Researcher: The target is a bacterial EVE domain-containing protein: MTNYWLFQGNPKYYRILDAIRDLDTIPWRVTRYSKDIAVGDGVLVWMAGEKAGIYAIAEVAEPVQALTELADKDYWLDPSKAGSKLHVKIRCLRRLLGQPLRRSELLYDRVLSNLPVIRAPGINYKITLEEWQRVHQLKG

The starting nanobody, numbered sequentially, is: DVQLQASGGGSVQAGGSLRLSCVASQNISNFYTLGWYRQVPGSQRERVALIYGGSLNYAGSVEGRFTISRDNAKNSIYLQMNNLKPEDSAVYYCRAMGPEAYWGQGTQVTVSS

Computed backbone of the complex, before any changes:
């Protein structure tokens, strides 16, 4: 069974768009669901802030693990936020940097207006198959 | 339901070759990711090779030795494995991901030194 996730990054602390552009895999902090996140699960990559929205479609590339060294250290504006806590590596399958699904647009979508990231703060969210499918319908 | 049926595994001596096949029960052009993962006992699955859009992506440990391909007319994906090493021994799983995601049942590859 495949689960679907949404991972939120904050551009004040992490150069998320550059990481999406440059890296094959991105280590992402795991604060919830560490026992449920599995290799091959789908991941929507959300950037917070003024230009909030979905900027990549990804998959879980490697298991959840504690990492002592992060390959993306240079992308952190605040190294104290990188930490040595649990992470999961994700691989971007489709980069949406030029045409993201913006929050302002998603608020009017019957399915995606219900994404949990719109209503609550956090880093890792579980999303529904319907929400996952809707993103793919919108991006063709 | 989509089913992915993997085959072509077996035993081979180091330096040998095998070709894995995976046949899907629906049109593989409906998926945006097609590929192969492998798993050894005690570990989670790891990527071997993926096709996403027009791009090919290989694990570093297999690049230059393995080739992934697809045949849309036969609803099949393939993994040609050359110059096999004992560390390539694993169960190989095909993967298809589109609006929904599917795993094959796996095929064992055993490489003896």
């Amino acid at each position: 069974m495949t689960n679907y996730w949404l991972f939120q990054g904050n551009p004040k602390y992490y150069r998320i768009l550059d990481a999406i552009r440059d890296l094959d895999t991105i280590p992402w902090r795991v604060t919830r669901y560490s026992k449920d996140i599995a290799v091959g699960d789908g991941v929507l990559v959300w950037m917070a802030g003024e230009k909030a929205g979905i900027y990549a479609i990804a998959e879980v590339a490697e298991p959840v693990q504690a990492l002592t060294e992060l390959a993306d250290k240079d992308y952190w504006l605040d190294p104290s936020k990188a930490g040595s806590k649990l992470h999961v590596k994700i691989r971007c399958l489709r980069r949406l940097l030029g045409q993201p699904l913006r929050r302002s647009e998603l608020l009017y979508d019957r399915v995606l207006s219900n994404l949990p990231v719109i209503r609550a703060p956090g880093i890792n969210y579980k999303i529904t198959l319907e929400e996952w499918q809707r993103v793919h319908q919108l991006k063709g | 339901d989509v089913q992915l049926q993997a085959s072509g595994g077996g035993s081979v001596q180091a330096g040998g070759s095998l070709r894995l096949s995976c046949v899907a029960s629906q049109n593989i052009s409906n998926f945006y990711t097609l590929g192969w993962y492998r798993q050894v006992p005690g570990s989670q699955r790891e990527r071997v090779a993926l096709i996403y859009g027009g791009s090919l992506n290989y694990a570093g440990s297999v690049e230059g030795r393995f080739t992934i391909s697809r045949d849309n007319a036969k609803n099949s994906i393939y993994l040609q494995m050359n110059n096999l090493k004992p560390e390539d021994s694993a169960v190989y799983y095909c993967r298809a991901m589109g609006p929904e995601a599917y795993w094959g049942q796996g095929t064992q590859v055993t490489v003896s030194s």

Modeller: Structures and binding outcomes alike are predictions from modelled complexes, not measurements.

Researcher: What does Y32→F + R95→Y do to the nanobody?

Modeller: Predicted affinity falls sharply. Originally, Y32 in CDR1 hydrogen-bonds to target H136, and R95 in CDR3 to target T2 and the G40 backbone. The mutant has no reliable pose, so I cannot say which loss matters.

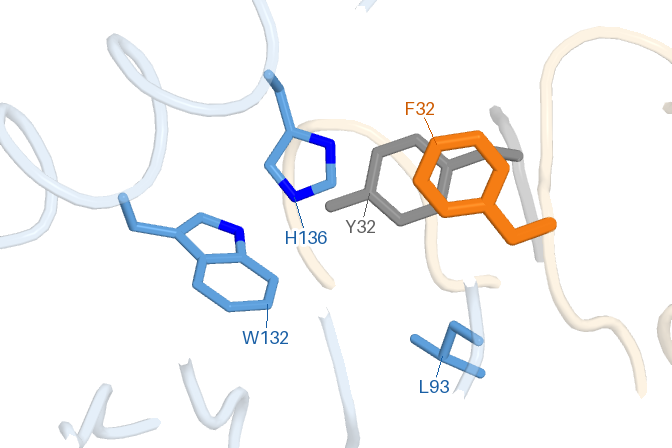
Y32→F near target L93, W132 and H136, with old side chains gray, new ones orange and target residues blue. Each close-up shows one of several predicted models, with close polar atoms joined by dashes; the text counts only contacts that most of the models share.

Researcher: And Y32→R + R95→K + P99→V?

Modeller: This too is expected to reduce affinity greatly. Lysine keeps the charge at 95 but offers fewer hydrogen-bond donors, while CDR3's P99 only grazed the target helix around W132. With no dependable complex, the cause stays open.

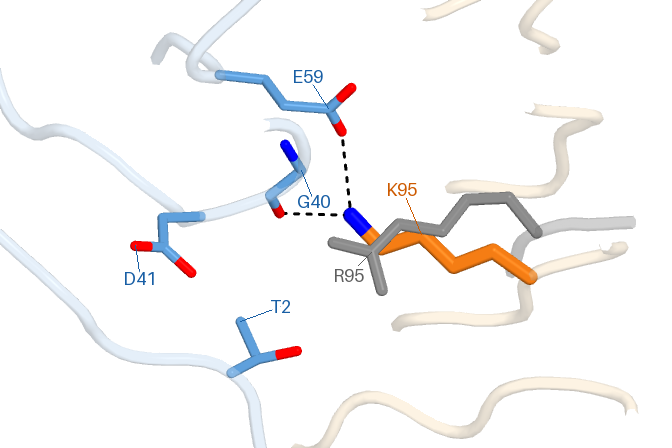
R95→K beside target T2, G40, D41 and E59.

Researcher: What about N57→D + E100→Q?

Modeller: Predicted affinity rises substantially, making this the best design so far. In CDR2, N57 hardly reached target R91, whereas the negative D57 forms a salt bridge with it. CDR3's Q100 loses glutamate's hydrogen bond to target Q133, but binder Y52 and the P99 backbone gain bonds to target D24 and W132. The charge pairing plausibly helps, though neither substitution is isolated.

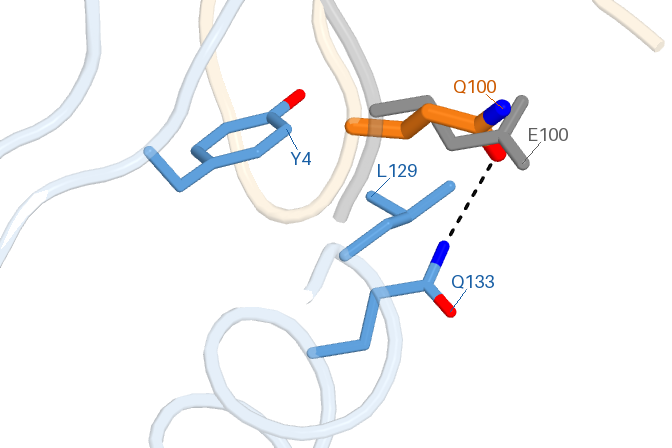
E100→Q with target Y4, L129 and Q133.

Researcher: Building on that, Y32→L + M97→L?

Modeller: The pair is expected to enhance affinity and is carried forward. L32 gives up the hydrogen bond to target H136 but still rests against it and L93. In CDR3, M97's glancing contacts become firmer packing of L97 against target E59 and W132. Better nonpolar fit may outweigh the lost hydrogen bonds, including those from binder R95 and P99.

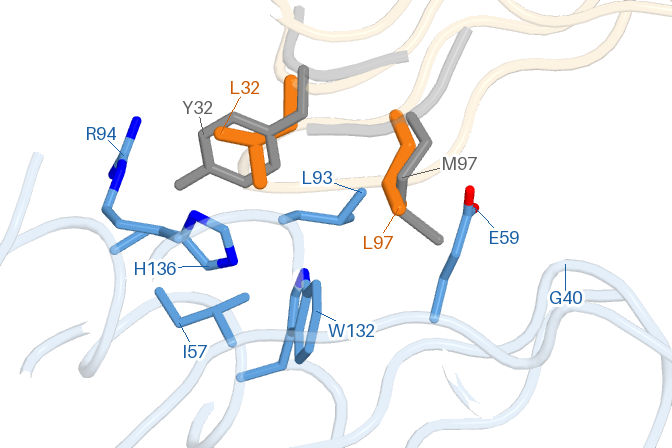
Y32→L + M97→L among target G40, I57, E59, L93, R94, W132 and H136.

Researcher: How does Y52→F + D57→F + Q100→W compare?

Modeller: Predicted affinity is essentially unchanged, so it is not adopted. In CDR2, F52 lies against target R91 and L93 as tyrosine did, while F57 forfeits the salt bridge. W100 covers target L129 and Q133, replacing a hydrogen bond to Q133 that glutamine makes in the best design so far. Added packing may offset the polar losses.

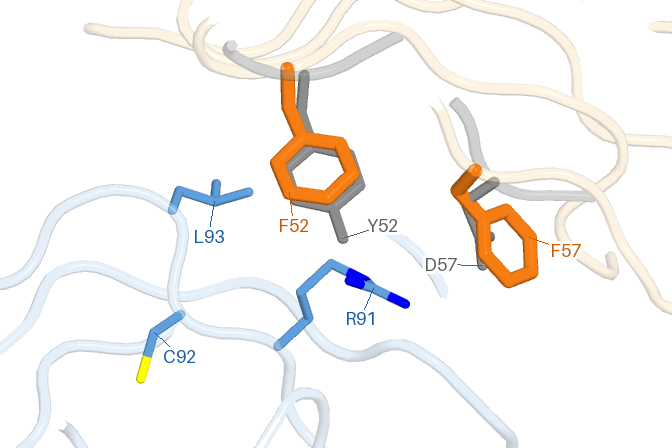
Y52→F + D57→F near target R91, C92 and L93.

Researcher: And Y52→F + L97→F?

Modeller: Again, predicted affinity holds level, and we keep the leucine design. F52 preserves tyrosine's contacts, suggesting the hydroxyl is dispensable. F97 retains target W132 and trades E59 for Y4, G42 and L93, so a larger hydrophobic group fits here without evident benefit.

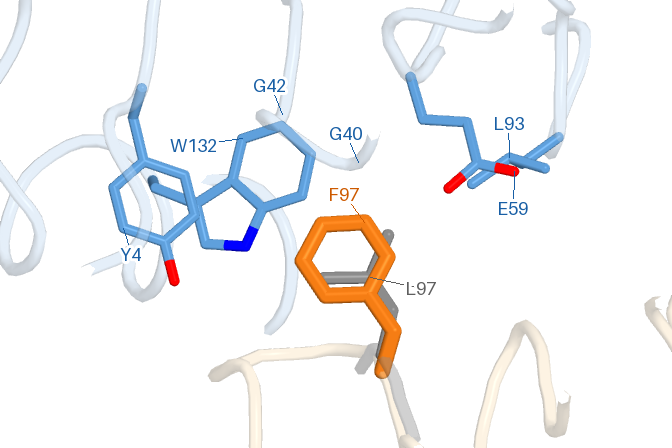
L97→F among target Y4, G40, G42, E59, L93 and W132.

Researcher: What happens with Y52→E + A101→F?

Modeller: Predicted affinity drops steeply, and the model cannot place the binder reliably. Y52 lay against target R91 and L93. CDR3's A101 sat against target T2, its backbone bonded to Y4. Phenylalanine may crowd that spot, or glutamate may be repelled by nearby target D24.

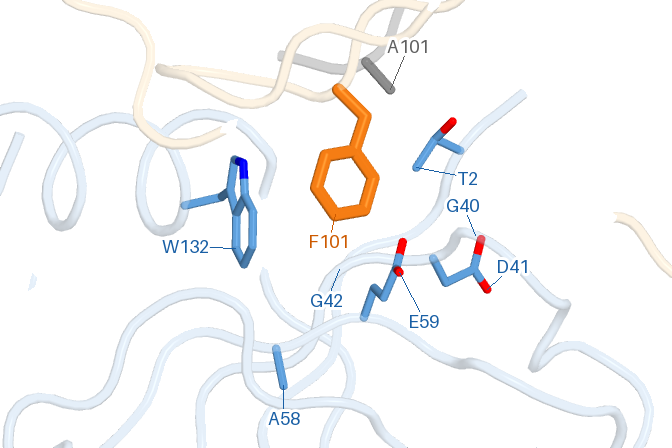
A101→F with target T2, G40, D41, G42, A58, E59 and W132.

Researcher: And R95→G + G98→R + A101→L, all in CDR3?

Modeller: A large fall in affinity is predicted, with no trustworthy pose. Glycine removes the side chain that bonded to target G40 and paired with E59. The others add bulk where the binder's backbone bonds to target W132 and Y4. Any of these could be responsible.

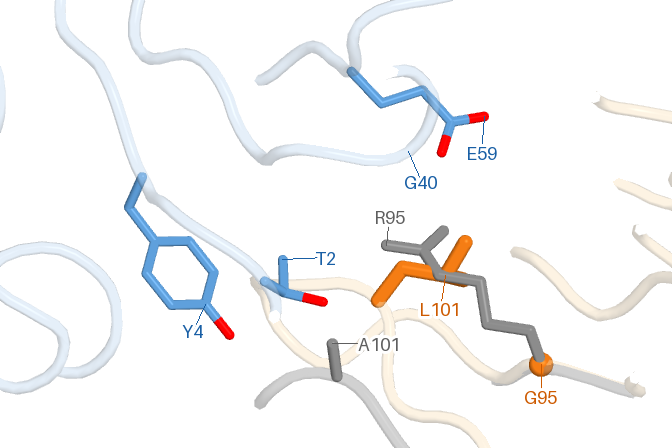
A101→L + R95→G laid onto the earlier design's pose, with target T2, Y4, G40 and E59.

Researcher: What about T33→S + Y52→R + R95→Y?

Modeller: Predicted affinity rises, and this becomes the best design so far. In CDR1, T33 only brushed target E59 and L93, whereas S33 hydrogen-bonds to the first and nestles against the second. R52 keeps tyrosine's packing and adds a salt bridge to target D24 and a bond to the C92 backbone, despite nearby positive target R91 and R95. Binder Y95 retains the G40 contacts and replaces the E59 salt bridge with a hydrogen bond. This polar network probably helps, and the earlier setback involving R95→Y evidently depended on the accompanying residues.

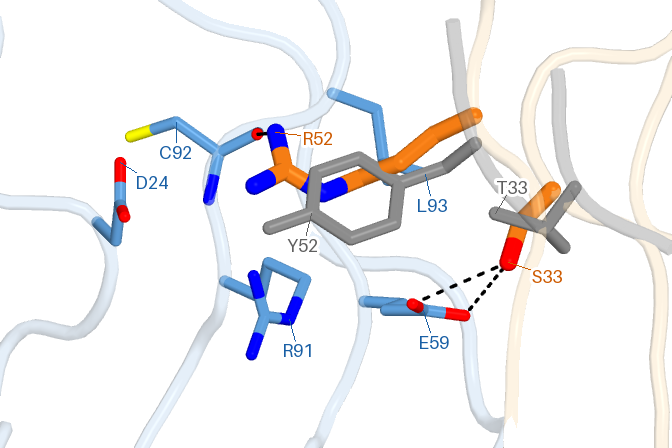
Y52→R + T33→S with target D24, E59, R91, C92 and L93.

Researcher: From there, S33→I + Y95→W + G98→P?

Modeller: These are expected to reduce affinity severely, and the pose is uncertain. They remove the hydroxyls at 33 and 95 that suited target E59, and proline has no backbone NH to offer near target W132. Their effects cannot be separated.

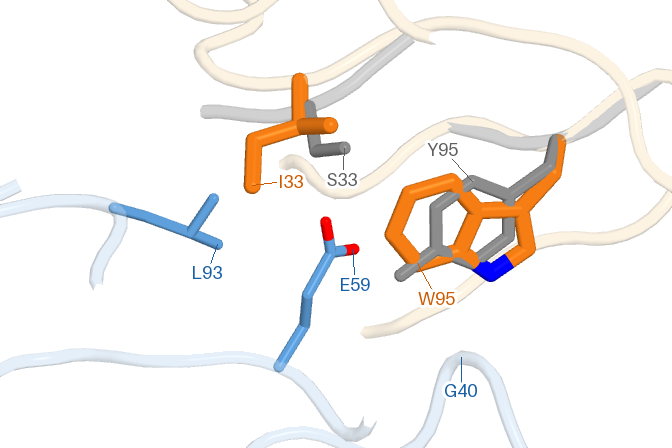
Y95→W + S33→I laid onto the earlier design's pose, with target G40, E59 and L93.

Researcher: And L32→F + Y95→F + L97→I?

Modeller: Predicted affinity falls a long way. F32 extends from target L93 to R94 and H136, and I97 meets W132 as leucine did. F95 still touches target G40 but loses the hydrogen bonds to it and E59, which makes the missing hydroxyl the likeliest cause.

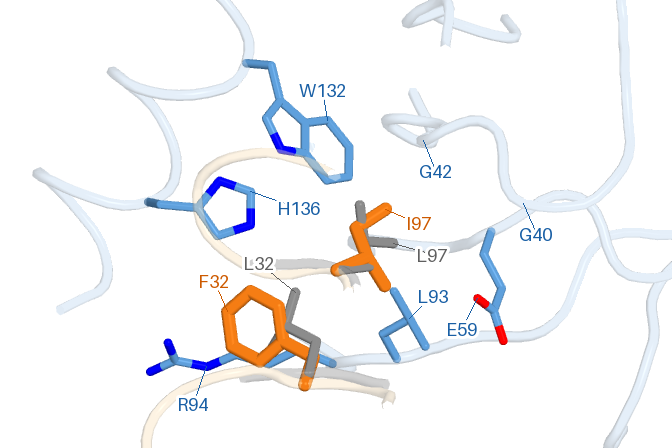
L97→I + L32→F among target G40, G42, E59, L93, R94, W132 and H136.

Researcher: How about D57→Y + Y95→H?

Modeller: Expect a large reduction in affinity. Y57 abandons the salt bridge with target R91 and only skims D24. The shorter H95 keeps the G40 contacts but misses target E59. Since losing that salt bridge was tolerated earlier, I suspect the E59 bond matters more.

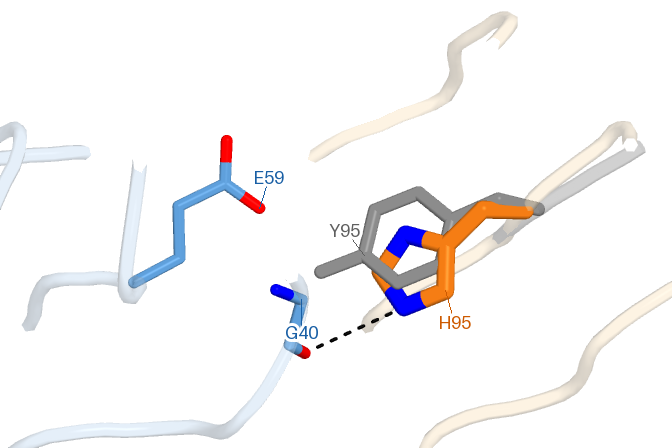
Y95→H beside target G40 and E59.

Researcher: And R52→P + G98→P?

Modeller: Predicted affinity is far lower. P52 loses arginine's links to target D24, C92 and L93 and scarcely reaches R91. P98 loses glycine's backbone bond to target W132, although binder P99 picks one up. Proline's short, rigid ring probably cannot supply the reach or backbone shape needed.

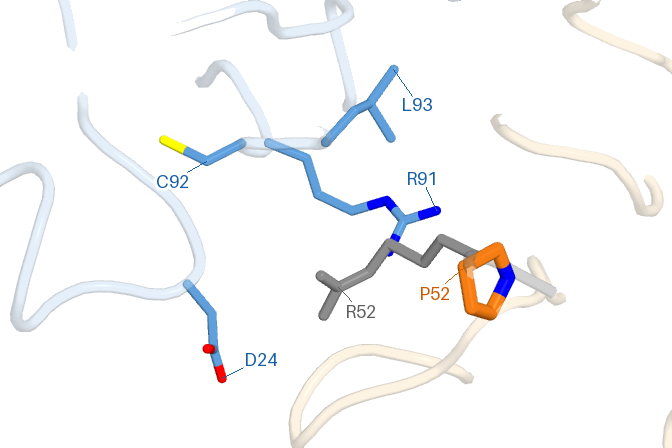
R52→P with target D24, R91, C92 and L93.

Researcher: What does G98→A + P99→I + Q100→M do?

Modeller: It is expected to reduce affinity. A98 keeps the backbone bond to target W132, and I99 adds its own while touching H136 as proline did. M100 loosens glutamine's contact with target L129. The contacts don't clearly explain the decline, which may reflect loop shape.

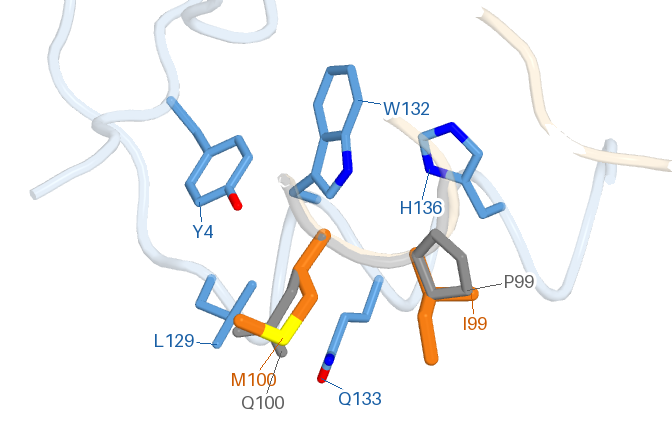
P99→I + Q100→M near target Y4, L129, W132, Q133 and H136.

Researcher: And L97→F + G98→A + P99→S?

Modeller: Predicted affinity falls heavily, with no convincing complex. The original residues held CDR3 against target W132 and H136. F97 and A98 each allowed a pose before, so suspicion falls on the combination or on exchanging rigid proline for serine.

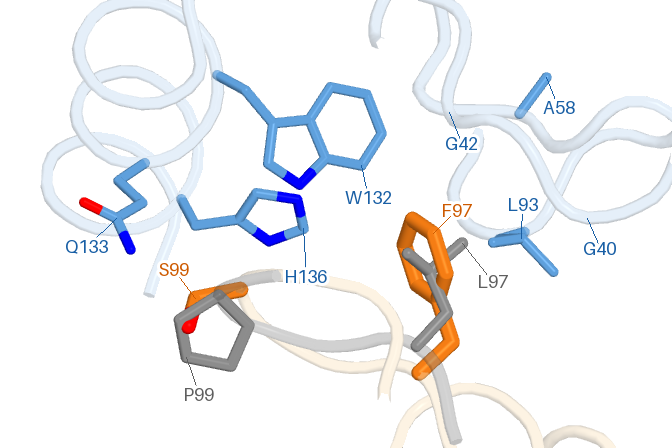
L97→F + P99→S with target G40, G42, A58, L93, W132, Q133 and H136.

Researcher: What about R52→M + P99→G + A101→P?

Modeller: Here predicted affinity plunges, and the binder's placement is unresolved. Methionine cannot form arginine's salt bridge with target D24. The other substitutions alter the backbone's freedom where CDR3 met target H136, T2 and Y4, so both loops may suffer.

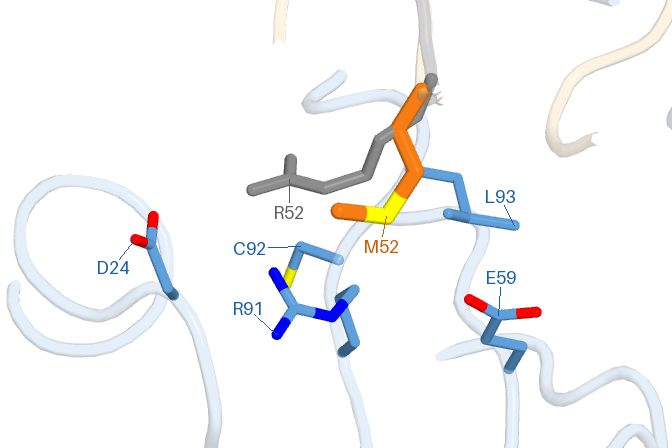
R52→M laid onto the earlier design's pose, with target D24, E59, R91, C92 and L93.

Researcher: And Y95→Q + L97→R?

Modeller: A steep loss of affinity is predicted, again without a credible pose. Glutamine may be too short to link target G40 and E59 as tyrosine did, and arginine brings charge where leucine lay against target W132.

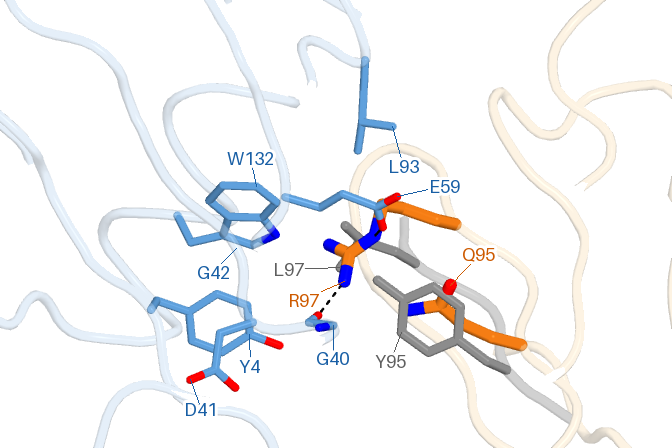
L97→R + Y95→Q among target Y4, G40, D41, G42, E59, L93 and W132.

Researcher: Which design comes out best overall?

Modeller: The one carrying Y32→L + T33→S + Y52→R + N57→D + R95→Y + M97→L + E100→Q. Its modelled interface is confident, and its predicted affinity is far above the start's.

Its sequence is: DVQLQASGGGSVQAGGSLRLSCVASQNISNFLSLGWYRQVPGSQRERVALIRGGSLDYAGSVEGRFTISRDNAKNSIYLQMNNLKPEDSAVYYCYALGPQAYWGQGTQVTVSS

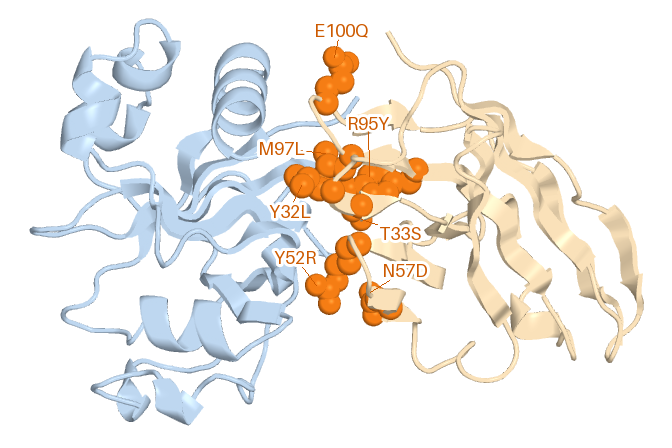
The final complex, with target pale blue, binder pale orange and side chains that differ from the start as orange spheres.

Researcher: What does this target want from a binder?

Modeller: The predictions favor polar partners along its strands: serine at binder 33 and tyrosine at 95 for target E59, with the tyrosine also bonding to the G40 backbone. They favor arginine at binder 52 for target D24 and aspartate at 57 for target R91, though that aspartate was replaceable in one combination. Leucines at 32 and 97 suit target L93 and W132. Binder G98, P99, Q100 and A101 fit against the target's helix and N-terminus, while framework Y37, Q44, R45 and W103 meet target V39, P63 and T2.

The predictions argue against losing the link from binder 95 to target E59, putting charge at 97, or adding bulk or proline at 98 and 101. Every mutant combined substitutions, so these preferences remain inferences.